# Redesigning a minibinder against a UPF0236 family transposase-like protein

Target sequence: MDQYNENHASLKDIEQILFRALQQTFSRILYQLLVNLDQHLAESRDKRRFELYDKRKISLETTLGNVSFVRNYYWDRKSQGACFPA

Starting binder sequence: DLAKFVKKEVEELQKQLEKIDKKLDKSGKGEKFSKVRSYIDSFLKELLSVADEFDEIAESGDSDYGEELIELAMSSAEKAFRKILKVLAKE

Folding the sequences together gives this model.
């Protein structure tokens, strides 16, 4: 059987395209899950206790790559300290 | 609507997978990619399920369950990745 060097290189290129597509798709989905959870926490928190103090960038490392998003960071009036709730 | 967003991302990925299917058919055998595709499809199904669950917890306010769902999504991705690598590395 003829082995074509171009076929071998094309198969490796296909594998790279596949993993890049998976990584990009998962990263976009995970980003939205994290942002959605953060928005839910902002709405459901005890607003008399937890005051929005800052927004801080958080990075998660995954097998498929890194995902970064901006997360709310709160002042806890009860403990008098800064925190991420939950 | 998170479930709708995730469905759109899944559909776009499936279009890219169709292009890969066509290239692999031209190379002779699609059987190896059929197994890889099965693992990807199972993974995408789990992500859609996670998105549906997230839309539901917006009503209930259960943030602990939301964190559990994120961990599930990350675990599903790791499993799928390892299975796919095993198939691709063997050949």
């Amino acid at each position: 059987m003829d082995q074509y060097n171009e076929n071998h290189a094309s198969l490796k290129d296909i594998e790279q395209i596949l993993f890049r597509a998976l990584q990009q798709t998962f990263s976009r989905i995970l980003y939205q899950l994290l942002v959605n959870l953060d928005q839910h926490l902002a709405e459901s928190r005890d607003k008399r206790r937890f005051e929005l103090y800052d927004k801080r960038k958080i990075s998660l490392e995954t097998t498929l790559g890194n995902v970064s998003f901006v997360r709310n960071y709160y002042w806890d009036r009860k403990s008098q300290g800064a925190c991420f709730p939950a | 609507d998170l479930a709708k967003f995730v469905k759109k991302e899944v559909e776009e990925l499936q279009k890219q997978l169709e292009k890969i299917d066509k290239k692999l058919d031209k190379s002779g055998k699609g059987e190896k990619f059929s197994k890889v595709r099965s693992y990807i499809d199972s993974f995408l199904k789990e992500l859609l399920s996670v998105a549906d669950e997230f839309d539901e917890i917006a009503e209930s306010g259960d943030s602990d369950y939301g964190e559990e769902l994120i961990e599930l999504a990350m675990s599903s991705a790791e499993k799928a990745f390892r299975k796919i690598l095993k198939v691709l590395a063997k050949e």

All structures and binding effects described here were computed, and only experiments could confirm them.

## Step 1

With the binder replacements F5→N, E9→Q and L17→H, the predicted change in binding was a large decrease. In helix 1, F5 had rested against target R28, I29 and Q32, E9 had formed a salt bridge with target R28, and L17 had grazed target L18. The variant could not be placed reliably, perhaps because it gave up both nonpolar surface and a charge pair. The starting sequence remained the working design.

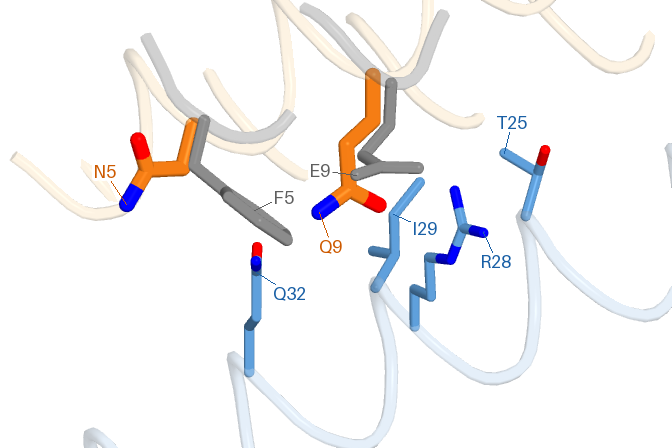
E9→Q and F5→N near target T25, R28, I29 and Q32, with old side chains gray, new ones orange and target residues blue. Here and below, any dashes link polar atoms that lie close in one sampled model; some don't hold up in repeat predictions, and the text doesn't count them.

## Step 2

The V6→I, I40→V, F43→Y variant was expected to bind far less tightly than the working design. V6 in helix 1 had contacted target I29, while in helix 2, I40 had met target L18 and L22, and F43 target F26. No dependable complex emerged, and the variant was dropped. Tyrosine's hydroxyl may have suited this oily surface poorly, but its effect was not isolated.

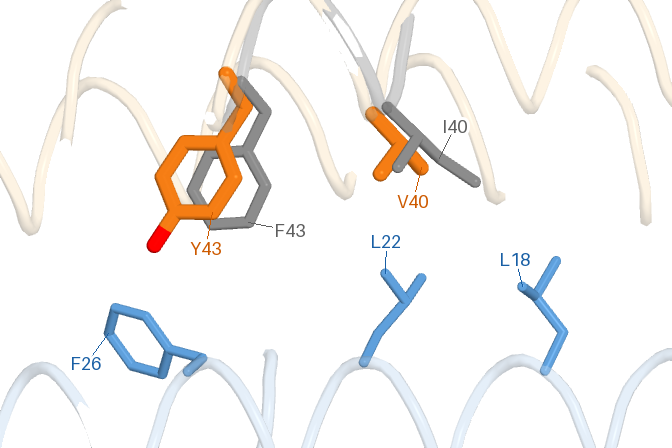
I40→V and F43→Y beside target L18, L22 and F26.

## Step 3

Predicted affinity following K23→V, I40→V and S63→W was about unchanged. Binder position 23 still only brushed target I14. The shorter V40 kept target L22 but lost L18, while W63, in a loop, added target A86 to the contact with L41. Nothing was kept, but tolerance of V40 here suggested that it alone did not explain step 2.

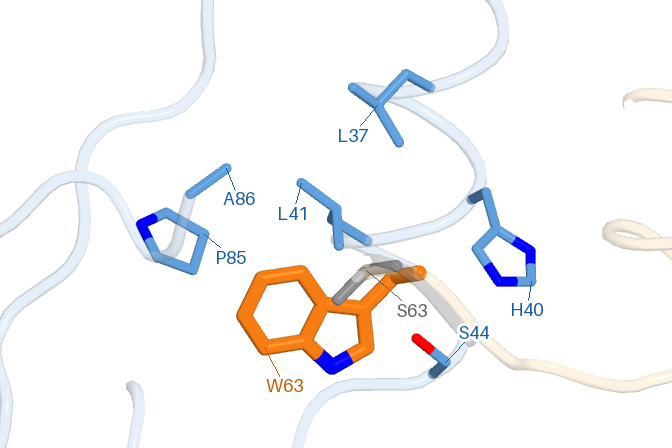
S63→W near target L37, H40, L41, S44, P85 and A86.

## Step 4

The modelled effect of L24→A and F81→Y on binding was an improvement. A24 in helix 1 drew back from target I14, and binder I20 exchanged target I14 for I17. Y81 in helix 3 retained phenylalanine's contacts with target F19, T63 and L64. These contacts did not readily explain the gain. Both replacements entered the working design.

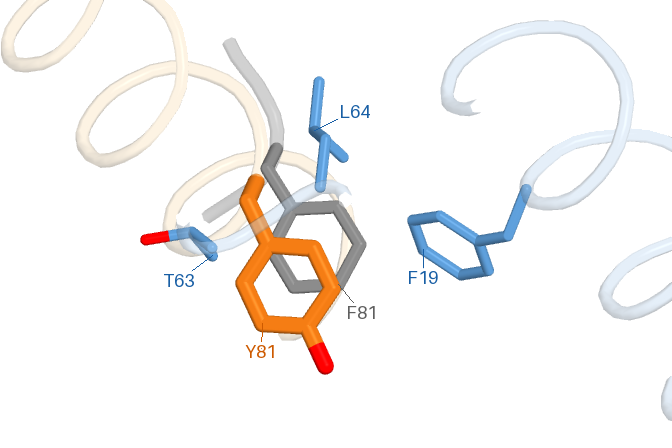
F81→Y against target F19, T63 and L64.

## Step 5

For L13→H and L47→W, the predicted consequence for complex formation was a large loss. L13 in helix 1 had lain against target A21 and T25, and L47 in helix 2 against target F26. The variant's position on the target was uncertain. Histidine's polarity or tryptophan's bulk could have disturbed these close fits, so both leucines stayed.

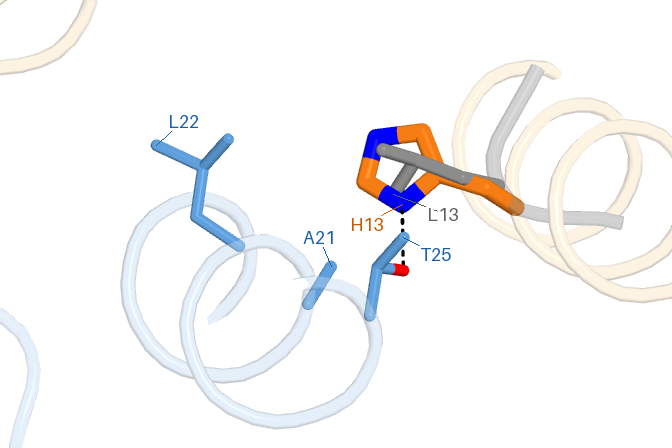
L13→H near target A21, L22 and T25.

## Step 6

The computed affinity of the K29→H, A73→M, M74→A variant came out behind the working design. H29 in helix 2 settled against target L11. In helix 3, M73 reached target F26, L30 and L33, whereas A74 lost methionine's hold on target L30 and T62. Binder L2, L47 and V50 also lost contacts, suggesting that moving the bulk along the helix had unsettled the fit. The variant was discarded.

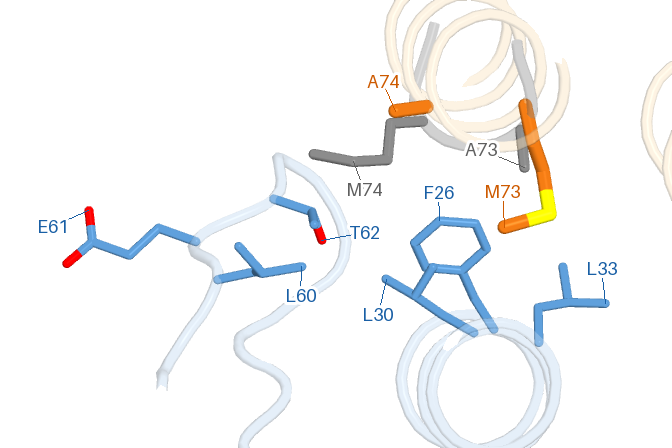
A73→M and M74→A near target F26, L30, L33 and T62.

## Step 7

With A58→L, E78→D and L88→F, the predicted change in binding was an increase. At the end of helix 2, L58 reached target N36 and H40, and its backbone hydrogen-bonded to the histidine. In helix 3, the shorter D78 formed a hydrogen bond with target T63, which glutamate had only grazed. F88 kept target E15 and traded F19 for L11 and L18. Added nonpolar coverage and either hydrogen bond could have contributed, and all three replacements were carried forward.

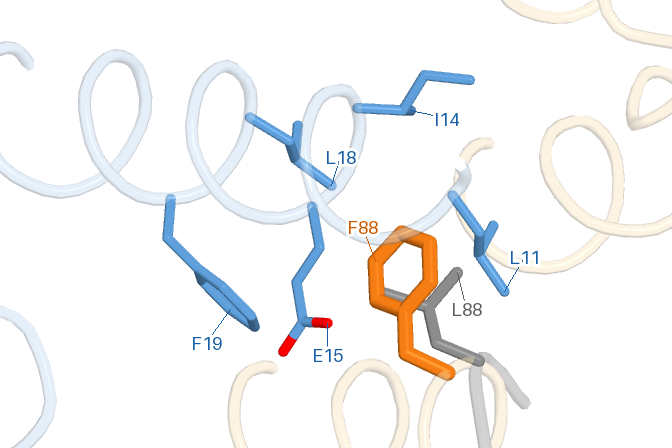
L88→F among target L11, I14, E15, L18 and F19.

## Step 8

The K29→H, E31→K, E71→Q variant was expected to bind about as well as the working design, which was retained. H29 leaned on target L11 and I14 to no evident net benefit. Binder positions 31 and 71 made no lasting target contact before or after, which probably explained their tolerance of altered charge.

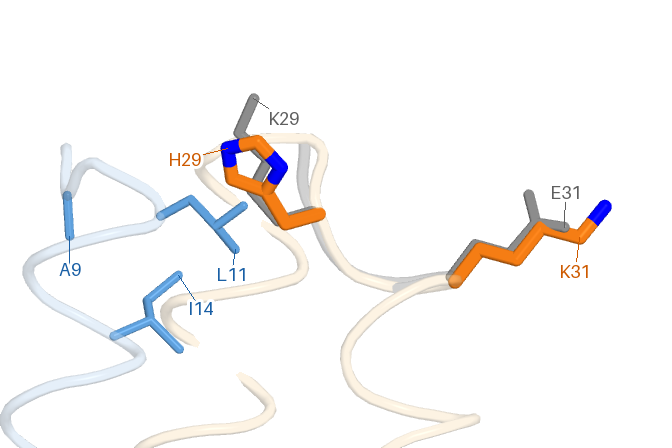
K29→H and E31→K near target A9, L11 and I14.

## Step 9

Modelled affinity following L2→V and E91→N was essentially the same. At the start of helix 1, the smaller V2 kept target N36 but no longer reached Q32 or L33, suggesting that these peripheral contacts mattered little. Binder position 91 had no steady partner in either form. Neither replacement was adopted.

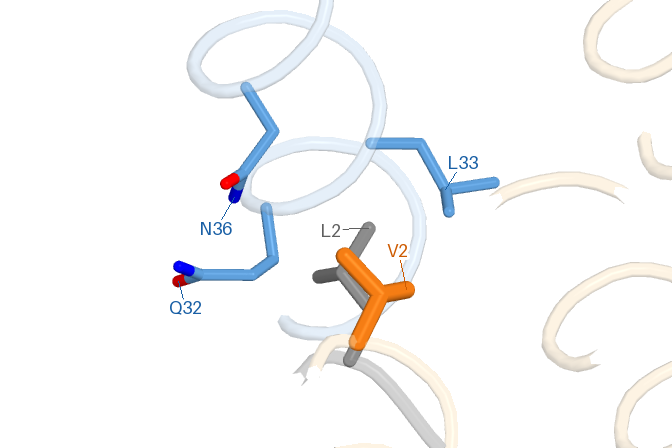
L2→V beside target Q32, L33 and N36.

## Step 10

The predicted effect of L47→I, S63→F and G66→A on binding was a reduction. I47 added target I29 to its contact with F26, F63 spread over target L37, H40 and L41, and A66 in the loop still only skimmed target L37. However, binder E67 lost a salt bridge with target R71, and binder F5 and I70 lost nonpolar contacts. No single cause could be assigned, and the working design stood.

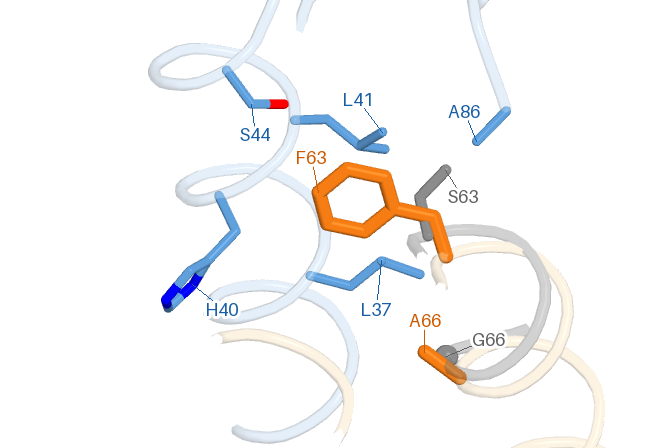
S63→F and G66→A near target L37, H40, L41, S44 and A86.

## Step 11

For L2→V, A77→G and E91→N, the calculations showed no appreciable difference in complex formation. V2 and N91 behaved as in step 9, so the new information concerned binder position 77 in helix 3. Glycine gave up alanine's contact with target F26 and only brushed T63 and L64, implying that the methyl group contributed little. The variant was set aside.

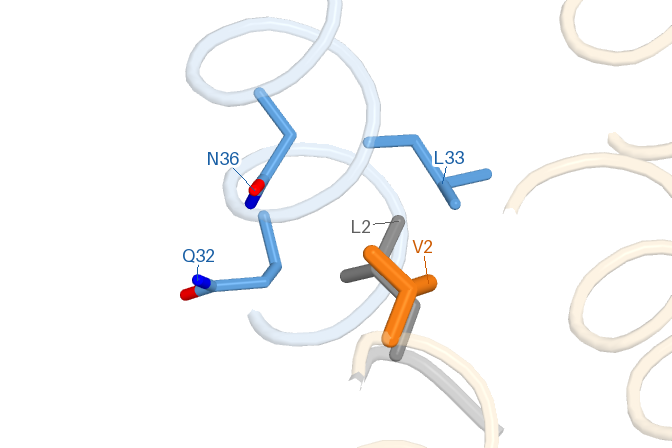
L2→V with target Q32, L33 and N36.

## Step 12

The predicted affinity of the F33→H, G61→M, G66→F variant came out far behind, and it was not kept. F33 in helix 2 had covered target I14 and L18, while the loop glycines had lightly touched target H40 and L37, respectively. No reliable binding arrangement was found. A polar ring may have matched the hydrophobic patch poorly, or large side chains may have strained the loop.

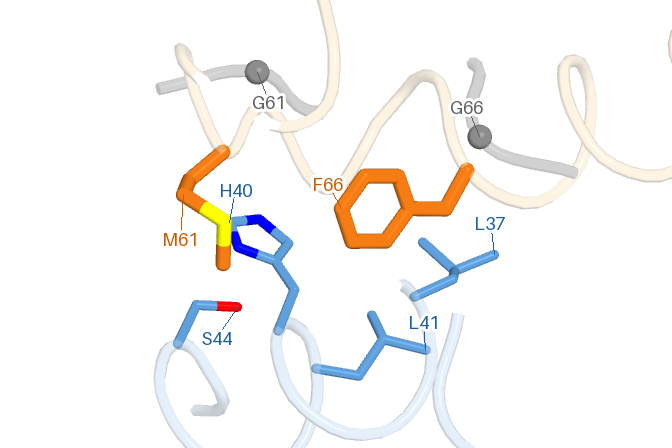
G61→M and G66→F, laid onto the earlier design's pose, near target L37, H40, L41 and S44.

## Step 13

With K19→A and A77→G, predicted binding showed little change. Binder position 19 in helix 1 had no persistent target contact either way. G77 again withdrew from target F26, and binder I70 lost target L30 and L33 without an evident penalty. The working design stayed as it was.

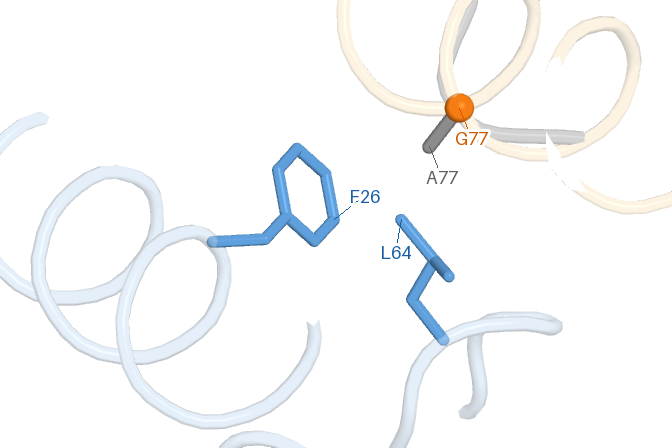
A77→G beside target F26 and L64.

## Step 14

The V6→T, S27→T, F43→R variant was expected to bind much less tightly. T6 still met target I29. At the end of helix 1, T27 touched target S10 but lost serine's hydrogen bond to the backbone of target A9. R43 abandoned phenylalanine's contacts with target F26 and L64, plausibly because a charge suited that nonpolar patch badly. As in step 2, binder positions 6 and 43 changed together, so their effects could not be separated. Nothing was carried forward.

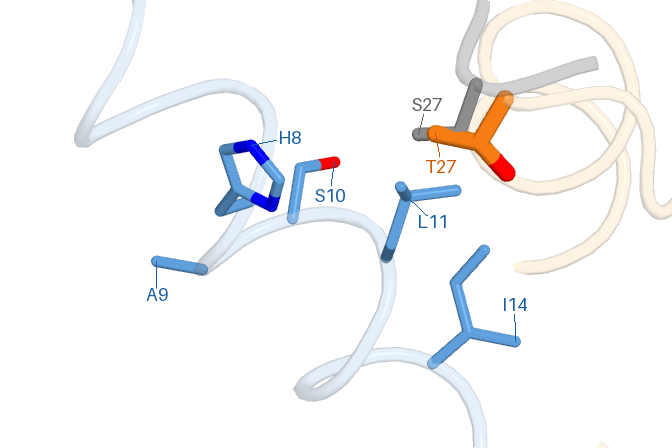
S27→T near target H8, A9, S10, L11 and I14.

## Step 15

Computed affinity following F54→I, S63→F and L85→Y turned out higher. I54 in helix 2 preserved contacts with target L33 and L37, and position 85 in helix 3 still only grazed target E15 and F19. F63 now reached beyond target L41 to R45, F50 and P85, while binder I57 gained a backbone hydrogen bond to target H40. These gains may have outweighed lost contacts at binder F5 and E67. F63 had sat differently in step 10, so its value probably depended on the accompanying replacements. All three joined the working design.

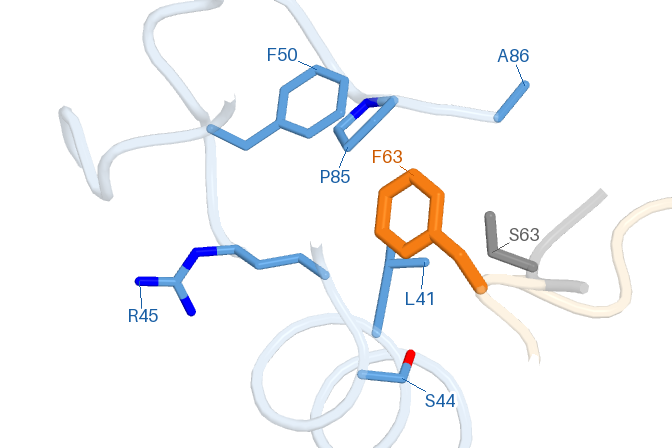
S63→F, with the old binder laid onto the new pose, near target L41, R45, F50 and P85.

## Step 16

The modelled effect of L13→V and Y85→I on binding was a large reduction. V13 still contacted target A21 and T25, and I85 moved against target F19, so the local contacts offered little explanation. Farther away, binder I57 and D62 lost their backbone hydrogen bonds to target H40, hinting at a shifted fit. Both replacements were rejected.

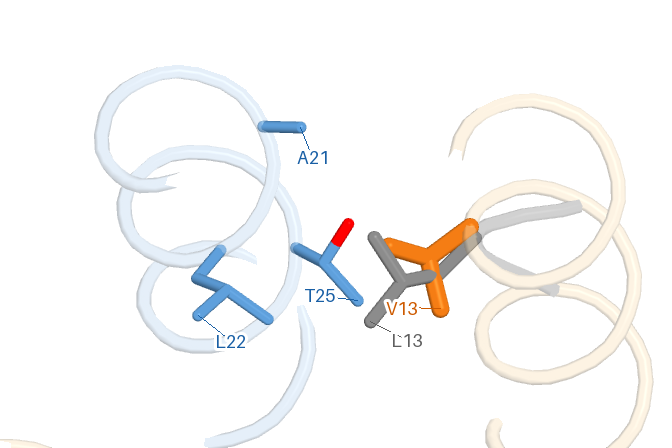
L13→V beside target A21, L22 and T25.

## Step 17

For F33→Y, L47→F and G66→R, the predicted consequence for complex formation was a large loss. Y33 kept target I14 but lost L18. F47 added target I29, and R66 contacted target L37 and hydrogen-bonded to the backbone of target A86. Meanwhile, binder F43 lost target F26 and L64, and binder I54 lost target L37. The new contacts seemed to have come at the expense of established hydrophobic ones, and the variant was dropped.

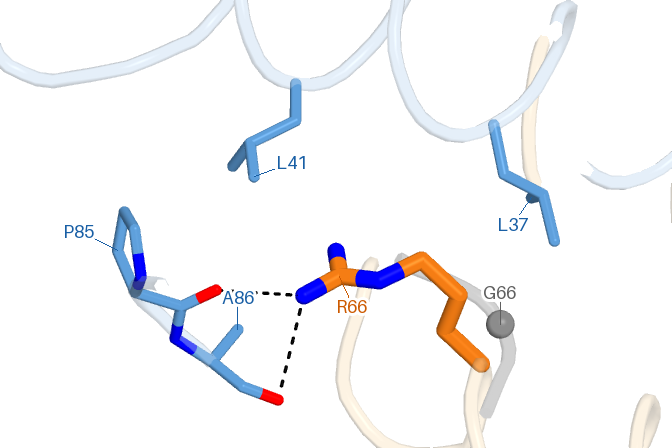
G66→R near target L37, L41, P85 and A86.

## The resulting design and what the predictions favored

The best design came from step 15 and carried L24→A, F54→I, A58→L, S63→F, E78→D, F81→Y, L85→Y and L88→F. It was predicted to bind far better than the starting design, with a confidently modelled interface.

Final binder sequence: DLAKFVKKEVEELQKQLEKIDKKADKSGKGEKFSKVRSYIDSFLKELLSVADEIDEILESGDFDYGEELIELAMSSADKAYRKIYKVFAKE

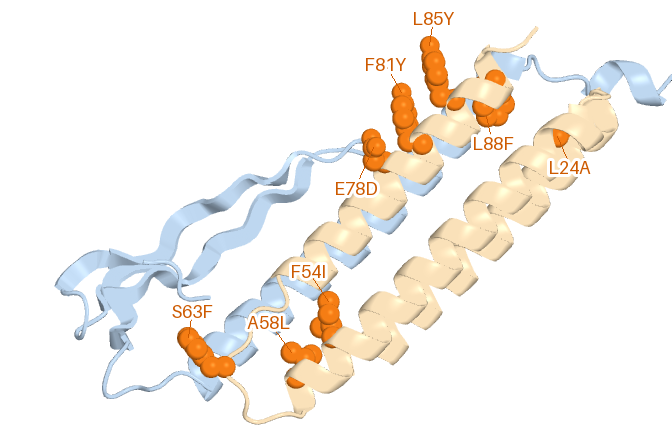
The final complex, with the target pale blue, the binder pale orange and side chains that differ from the start as orange spheres.

The predictions favored broad hydrophobic coverage of the target's helical surface. Binder F33 and F88 supplied aromatic rings around target I14 and L18, L13 supplied an aliphatic chain at target A21 and T25, and F43 and L47 covered target F26. Binder I54, L58 and I70 gathered around target L37, while the rings of F63 and Y81 met target L41 and F19, respectively. Polar contacts complemented this surface: binder E9 paired with target R28, binder D78 hydrogen-bonded to target T63, and the backbone of binder I57 and D62 bonded to target H40.

The predictions argued against polar or charged replacements at binder positions 5, 33 and 43, and for keeping V6, L13, L47 and G66. Every variant altering these residues fared worse, although always with other replacements present. Binder positions 2, 19, 23, 31, 71, 77 and 91 tolerated the changes tried. Extra bulk was favored only in some combinations, and was best avoided where it displaced the central hydrophobic contacts.